How does an antibody grip a surface made mostly of loops? This site on the target, the protein with UniProt accession P78833, mixes exposed backbone, small nonpolar side chains and charges of both signs. A binder has to cover the greasy parts while compensating any polar group it takes away from water.

Target sequence: MSFPASTHVYIAKIIGKKGEGDKILDLLSKVNEHVLKSEPFTKTYYFARDAKNPDYIFGLELYDSKEVLENSHKTSNPFLAFANYLTSTHAPLAEPLQLLNFKVVDGHLDKDNLGPDAKDYVLYTEYTGDSATLKQQLTVNPKADTSLIIHSLDDPSLYAVVTRYSKSGIEPGPAEISGATSVSQQVIYSGVGFLNRP

Starting antibody Fv: VH: QVQLQQWGAGLLKPSETLSLTCAVYGGSFSGYFWSWIRQPPGKGLEWIGYIYHRGSTNYNPSLKSRVTISVETSKNQFSLKLSSVTAADTAVYYCARGSPLMGDYFDYWGRGTLVTVSS VL: DIEMTQSPDSLAVSLGERATINCRSSQSVLYSNQNKNWLAWYQQNPGQPPKLLIYWASTRESGVPDRFSGSGSGTDFTLTISSLQAEDVAVYYCQQYYDWPLTFGQGTKVEIK

Predicted complex (target, then binder):
Amino acid sequence: MSFPASTHVYIAKIIGKKGEGDKILDLLSKVNEHVLKSEPFTKTYYFARDAKNPDYIFGLELYDSKEVLENSHKTSNPFLAFANYLTSTHAPLAEPLQLLNFKVVDGHLDKDNLGPDAKDYVLYTEYTGDSATLKQQLTVNPKADTSLIIHSLDDPSLYAVVTRYSKSGIEPGPAEISGATSVSQQVIYSGVGFLNRP
Amino acid sequence: QVQLQQWGAGLLKPSETLSLTCAVYGGSFSGYFWSWIRQPPGKGLEWIGYIYHRGSTNYNPSLKSRVTISVETSKNQFSLKLSSVTAADTAVYYCARGSPLMGDYFDYWGRGTLVTVSS
Amino acid sequence: DIEMTQSPDSLAVSLGERATINCRSSQSVLYSNQNKNWLAWYQQNPGQPPKLLIYWASTRESGVPDRFSGSGSGTDFTLTISSLQAEDVAVYYCQQYYDWPLTFGQGTKVEIK
Repeated sequence: MSFPASTHVYIAKIIGKKGEGDKILDLLSKVNEHVLKSEPFTKTYYFARDAKNPDYIFGLELYDSKEVLENSHKTSNPFLAFANYLTSTHAPLAEPLQLLNFKVVDGHLDKDNLGPDAKDYVLYTEYTGDSATLKQQLTVNPKADTSLIIHSLDDPSLYAVVTRYSKSGIEPGPAEISGATSVSQQVIYSGVGFLNRP
Repeated sequence: QVQLQQWGAGLLKPSETLSLTCAVYGGSFSGYFWSWIRQPPGKGLEWIGYIYHRGSTNYNPSLKSRVTISVETSKNQFSLKLSSVTAADTAVYYCARGSPLMGDYFDYWGRGTLVTVSS
Repeated sequence: DIEMTQSPDSLAVSLGERATINCRSSQSVLYSNQNKNWLAWYQQNPGQPPKLLIYWASTRESGVPDRFSGSGSGTDFTLTISSLQAEDVAVYYCQQYYDWPLTFGQGTKVEIK
């Protein structure tokens, strides 16, 4: 279970104003249709709602390289329509769009190719601390259906973990790492996107 | 130091329900997987299942139809019920703490409760 | 289910001599780029609950004497007691935590010769 070294990971935090979540996801659904048909080097394109606020959208995107993201994905007409909506005078976002750049450290996205399910508890946790300590102590779990460790390309002290236990129904909390702080977000699959390409 | 104290009835008749409780002292209940493991006399260890402190469970398929594990978080306690017992369920039953968050190996164990199912 | 098989079922070792216990899994318990083996060892003294000795195949739990060591990878693992002491008379169990259900080896009884 390995990823190409050039794999580029995008974490999208899309904080919609009250009532905007459905429209944001409708536009992302159209982007996803284009990704499936025309972007074979986009290997993950997954969107979920925050478990507490349905207008907060979490995105997990994996590209074979940064060039795939920049030259293929970001130039598509459905993506441009989505991007134009987010920056329109309607102002659908409560907070500025956050797009975080990561590389894969270790793990897997959909171990038994089960596909994402809205009943799954997915936990996204950001850890800030000593990079060497985090790299040594963060561990992927083969019993999880999703267990992914990623490291920020912009902030050496930042790691993140994505965990899902679809088969077992576990709702895990974040691991405590001595000397590190963490922030966690529980999300639920929105019906838009995929973990492994079909 | 974390301590697990367990209790429950030790003598049952066939078809009754086994019921055991484990209380956690000297450490955090939150963030851990809490397991029941049994050991028939003179035999090896069998994992029964776990409960996460927030209530999610996973059971050994061999026992799943008869097992319920529950949690009382306000008391730092978790319980095992095993229905329709037979002589094959005679064992020492242990509660145990799983490693943080992944509940994988067991660093603290209760003293065990012998449960005998009479014929 | 991952089946864990220990050998021998029992062994007798003179005080101060080496004891070696083998454990084999029916499938590999090695995972990740960090090459971690999802394998633990327990000691169970007579009348006592099991006690964790080793996790990640080779990492000693705090307070465990350094005469206990674990080795192996993938499907084949070994617990070694370099110099057997009287208090080491026990049954030893390996356990995989790679996949559900969690499973234990059948145990190896260590006795003084």

Every structure and outcome here is a computed prediction, with no binding measurement behind it. HC and LC mark the binder's heavy- and light-chain residues, and numbering runs sequentially along each chain. Each variant is compared with the working design, the best so far, which is initially the starting Fv.

## Variant 1: LC Y97D and LC W100Y

Both original residues meet target K143, LC Y97 through a backbone hydrogen bond and LC W100 through packing. What happens with an acid and a smaller ring beside this lysine?

Prediction: Binding is far weaker. The model finds no reliable placement for the binder, so contacts cannot explain the loss, and neither substitution can be blamed separately.

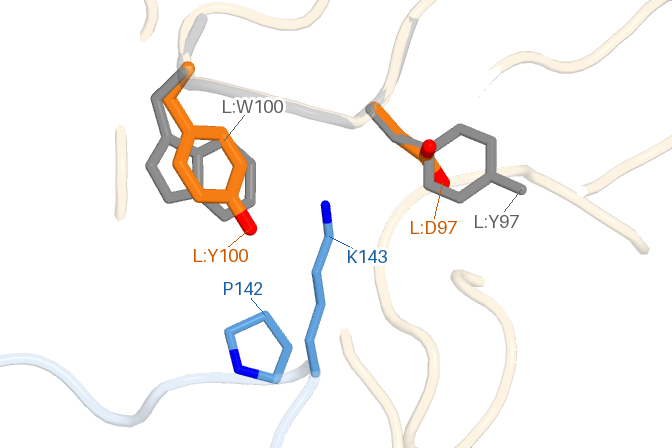
LC Y97D and LC W100Y near target P142 and K143, with the old binder overlaid on the new pose, old side chains gray, new ones orange and target residues blue. The close-ups each come from a single predicted structure, whose polar contacts are dashed; the text goes by what most predictions agree on, which may be fewer bonds.

## Variant 2: HC S56Y and LC N33G

HC S56 hydrogen-bonds to the backbone of target G169 and E171 and touches I170. LC N33 bonds with target V105 and D106. How does adding bulk at one position and removing it at the other play out?

Prediction: The variant ranks far worse, and its pose is uncertain. Tyrosine may crowd the target loop, or glycine may loosen the binder's own.

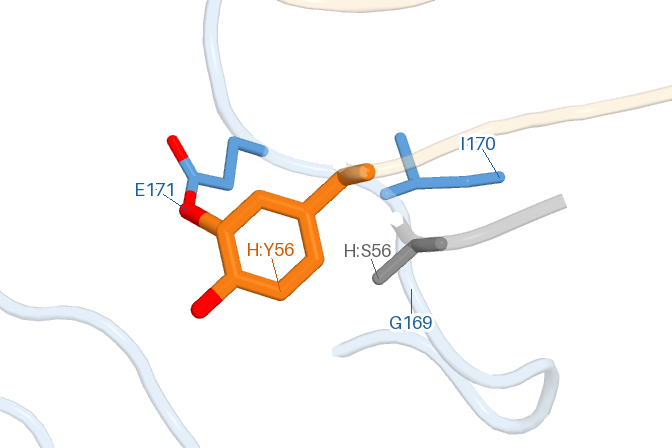
HC S56Y beside target G169, I170 and E171.

## Variant 3: LC N33T and LC Y98W

LC N33 lies against target D106, while LC Y98 rests on target P142. What follows when one stays polar and the other aromatic, but both change shape?

Prediction: The effect is strongly negative, with no dependable pose to inspect. Keeping a residue's chemical class apparently does not guarantee a fit. The starting Fv remains the working design.

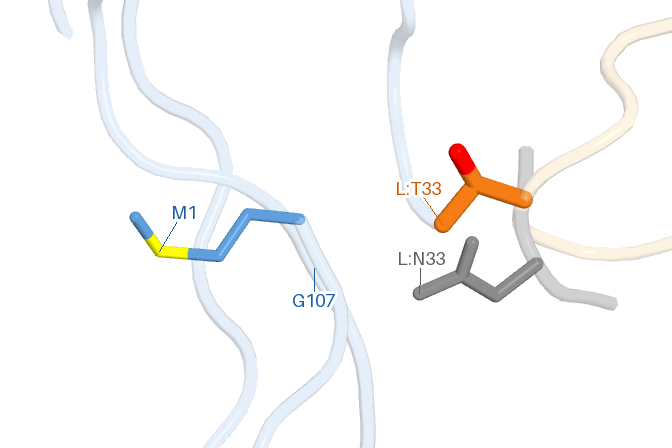
LC N33T with target M1 and G107, the old binder overlaid on the new pose.

## Variant 4: HC M102W and LC N33S

HC M102, in CDR-H3, contacts target N141 and Y165. LC N33, in CDR-L1, holds target D106 and the V105 backbone. What do a broad indole and a short hydroxyl side chain do here?

Prediction: Binding is far stronger, and both substitutions enter the working design. HC W102 hydrogen-bonds to target T139 and lies against N141, T163 and P174, while LC S33 bonds to target D106. The pose shifts, bringing HC F33 and HC Y52 onto target A175 and breaking the salt bridge between HC R54 and target E171. The indole plausibly fills space between target loops, though the serine may share the credit.

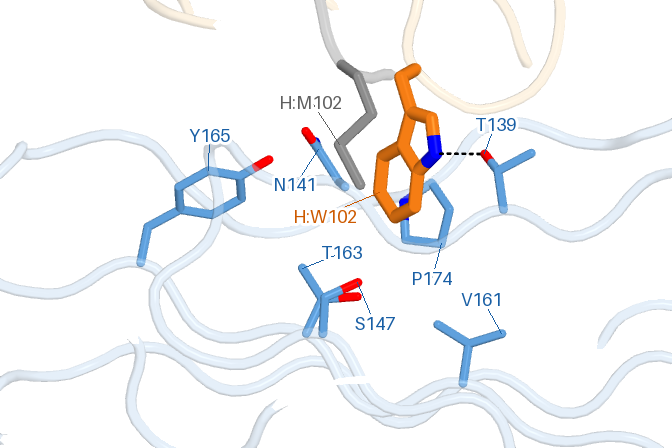
HC M102W among target T139, N141, T163, Y165 and P174.

## Variant 5: LC Q34H

LC Q34 now touches target D106 and V140, bonding to the latter's backbone. Does an imidazole in place of its amide matter?

Prediction: The ranking is about the same, so glutamine stays. Histidine bonds to target D106 and touches T139, probably trading one set of contacts for another of similar worth.

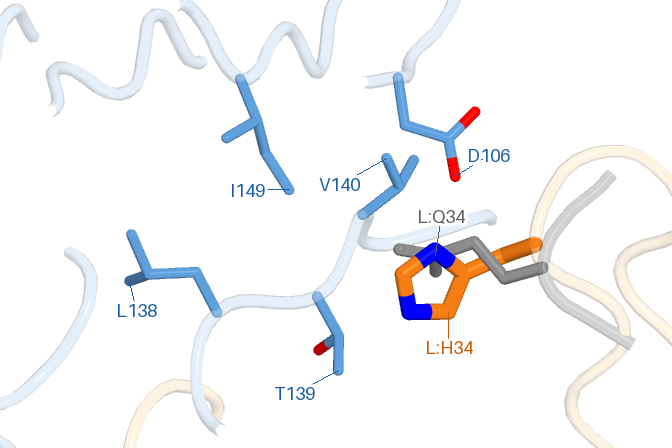
LC Q34H near target D106, T139 and V140.

## Variant 6: LC D99Q

LC D99, in CDR-L3, only grazes target K143. What comes of removing its charge?

Prediction: Binding is essentially unchanged, and the substitution is not kept. Glutamine makes equally scant contact, suggesting that this acid contributes little despite the nearby lysine.

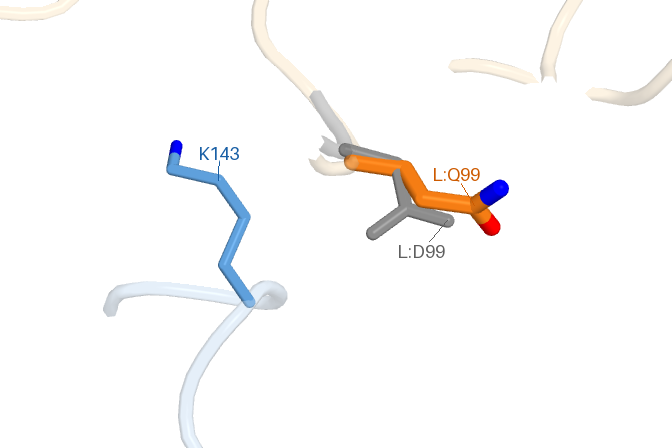
LC D99Q and target K143.

## Variant 7: LC Q34D

Return to LC Q34, whose neutral amide sits by target D106 and V140. How does a short carboxylate fare there?

Prediction: The effect is negative. Aspartate still touches target V140 but loses the backbone bond and sits close to D106. Repulsion between the acids is a likely cause.

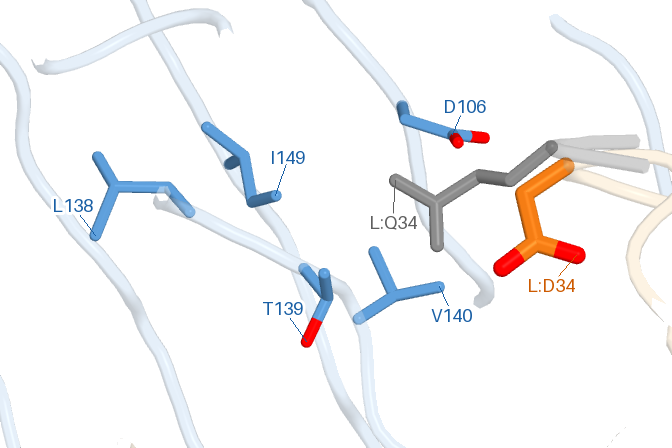
LC Q34D beside target D106 and V140.

## Variant 8: LC Q34N

LC Q34 reaches the backbone of target V140 while leaning on D106. What if the amide stays, on a side chain one carbon shorter?

Prediction: This ranks slightly better and becomes the working design. Asparagine hydrogen-bonds to target D106, and LC Y31 gains contact with target G107. Histidine also bonds to that acid without a benefit, so the small gain may reflect the compact amide's fit.

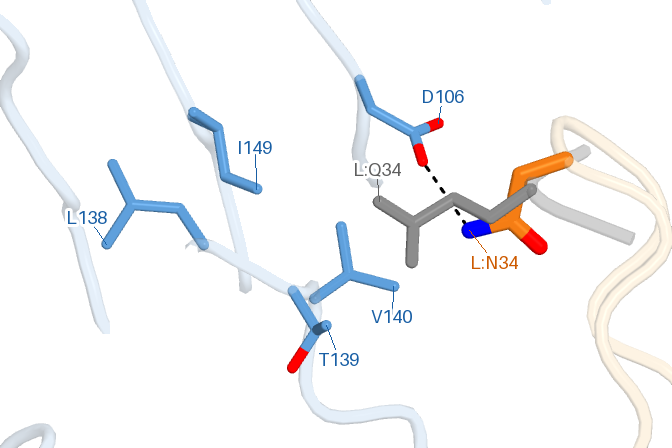
LC Q34N with target D106, T139 and V140.

## Variant 9: HC N58K and LC W100Y

HC N58 hydrogen-bonds to target E171, and LC W100 touches target K143 and E171. What results from a positive charge and a smaller ring near this glutamate?

Prediction: Binding is weaker, and both are set aside. The lysine lies against target I170 without forming a salt bridge, and the tyrosine keeps only target K143. Lost contact with target E171 may matter, as may the lost backbone bond between HC L101 and target A175.

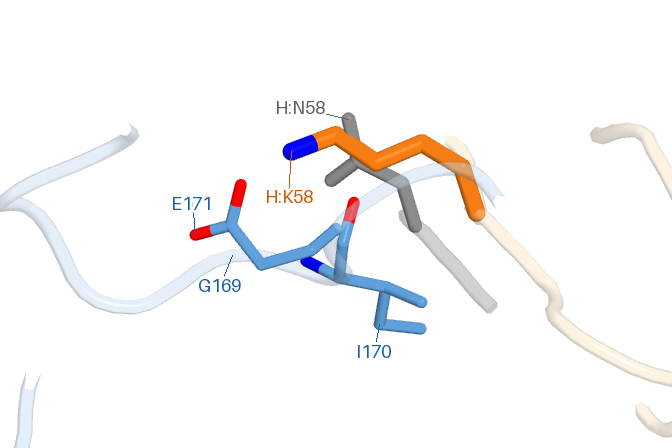
HC N58K beside target G169, I170 and E171.

## Variant 10: HC F33W and LC Y97Q

HC F33, in CDR-H1, rests on target P172 and A175, while the LC Y97 backbone bonds to target K143. What is the net effect of enlarging one ring and removing the other?

Prediction: It is roughly neutral, and the working design stands. HC W33 touches target I170 and P172, and LC Q97 preserves the backbone bond. Both seem tolerated, although opposing effects could cancel.

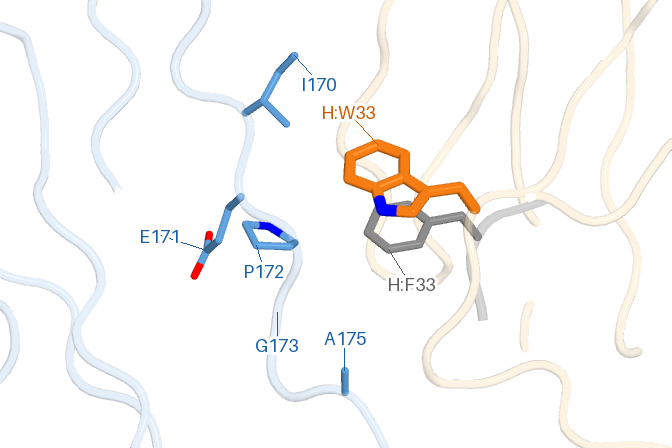
HC F33W near target I170, P172 and A175.

## Variant 11: HC F33Y and LC W38Y

HC F33 meets target P172 and A175 by packing alone, as LC W38 does target V140 and P142. How does tyrosine at both positions compare?

Prediction: The effect is positive, and both are carried forward. HC Y33 hydrogen-bonds to the backbone of target G173, and LC Y38 to that of target V140, while their rings still touch target A175 and P142, respectively. Pairing hydroxyls with exposed backbone probably helps, though the individual contributions are unknown.

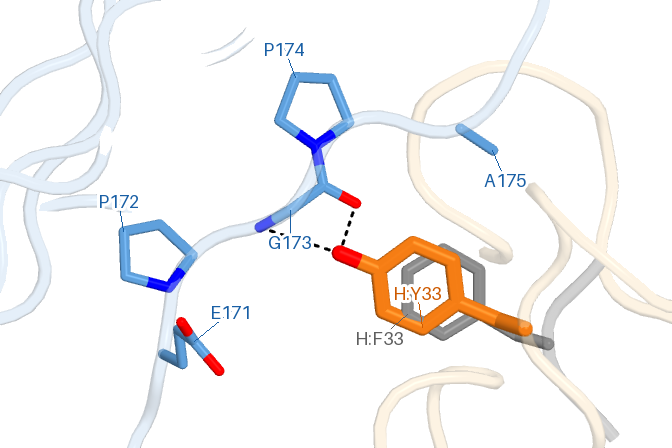
HC F33Y along target P172, G173, P174 and A175.

## Variant 12: HC Y33K and HC W102K

HC Y33 engages target G173 and A175. HC W102 bonds to the target T139 backbone and nestles among N141, V161, T163 and P174. What happens when both become flexible cations?

Prediction: The pair ranks far worse, and no trustworthy pose emerges. Lysine presumably cannot replace broad aromatic surfaces, and its charge is costly to bury.

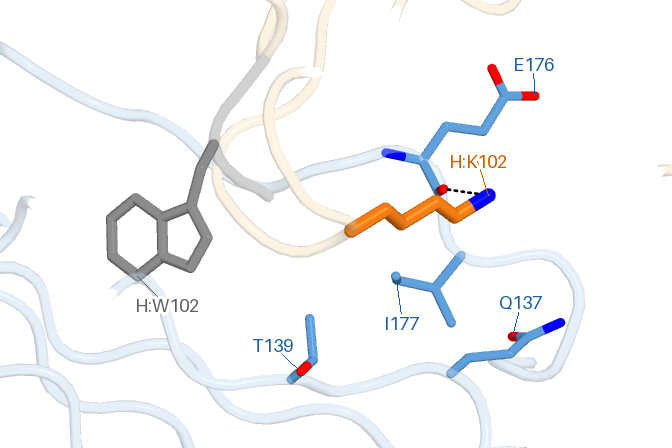
HC W102K with target Q137, T139, E176 and I177, the old binder overlaid on the new pose.

## Variant 13: LC Y97D

LC Y97 holds target K143 through its own backbone. What does aspartate do here as the sole substitution?

Prediction: Binding is far weaker, so tyrosine stays. The backbone bond survives, and the contacts do not explain so large a loss. Since glutamine appears tolerated in variant 10, a poorly accommodated charge is a likelier cause than the missing ring.

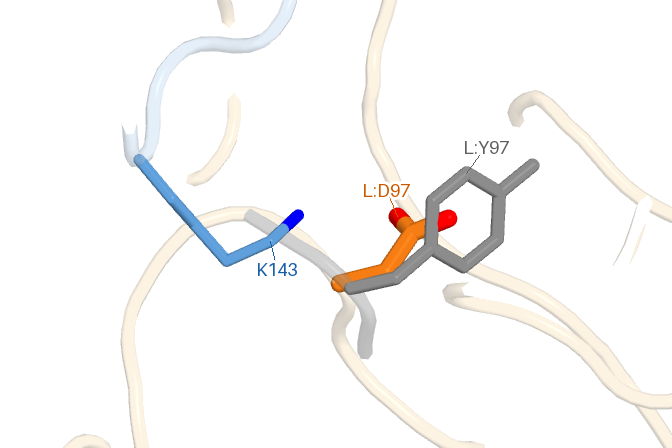
LC Y97D beside target K143.

## Variant 14: HC R54S and HC L101I

HC R54 only brushes target Q185. HC L101 contacts target L138, T139, P174 and I177 and pairs backbone to backbone with A175. What comes of trimming the arginine and moving the leucine's branch?

Prediction: The ranking hardly moves, and neither is kept. Serine makes no lasting target contact, while isoleucine retains target L138 and the A175 bond. That bond may matter more than the side chain's exact shape.

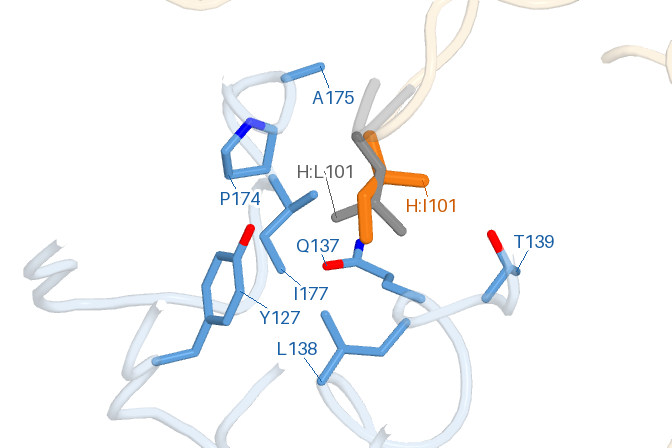
HC L101I among target L138, T139, P174, A175 and I177.

## What this target wants

The best design is variant 11, which ranks far better than the start and carries HC F33Y, HC M102W, LC N33S, LC Q34N and LC W38Y.

Final sequence: VH: QVQLQQWGAGLLKPSETLSLTCAVYGGSFSGYYWSWIRQPPGKGLEWIGYIYHRGSTNYNPSLKSRVTISVETSKNQFSLKLSSVTAADTAVYYCARGSPLWGDYFDYWGRGTLVTVSS VL: DIEMTQSPDSLAVSLGERATINCRSSQSVLYSSNNKNYLAWYQQNPGQPPKLLIYWASTRESGVPDRFSGSGSGTDFTLTISSLQAEDVAVYYCQQYYDWPLTFGQGTKVEIK

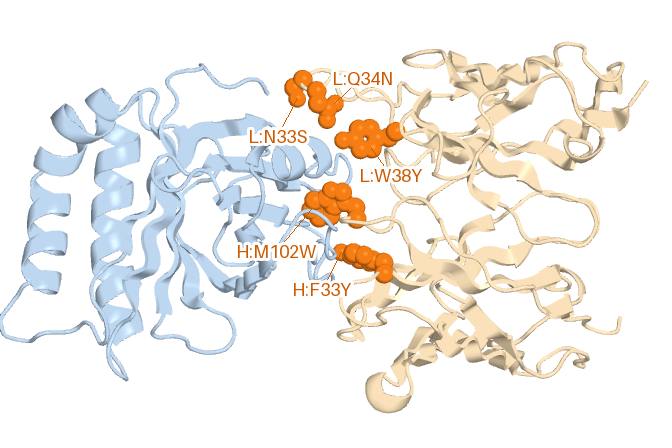
The final complex, with the target pale blue, the binder pale orange and side chains that differ from the start as orange spheres.

The predictions favor rings that both pack and hydrogen-bond to the target's loop backbone: HC W102 at target T139, HC Y33 at target G173, LC Y38 at target V140 and LC Y31 at target G107. Beside them, they favor an aliphatic residue at HC 101, its backbone paired with target A175, and small, neutral polar residues at LC 33 and LC 34 facing target D106. In the modelled complex, LC Y98 covers target P142, while target K143 is held by a salt bridge from HC D104, the LC W100 ring and the LC Y97 backbone.

The predictions argue against acids at LC 34 or LC 97, and against replacing the rings at HC 33 and HC 102 together with lysine. An opposite charge nearby on the target is not reason enough to add a charged side chain.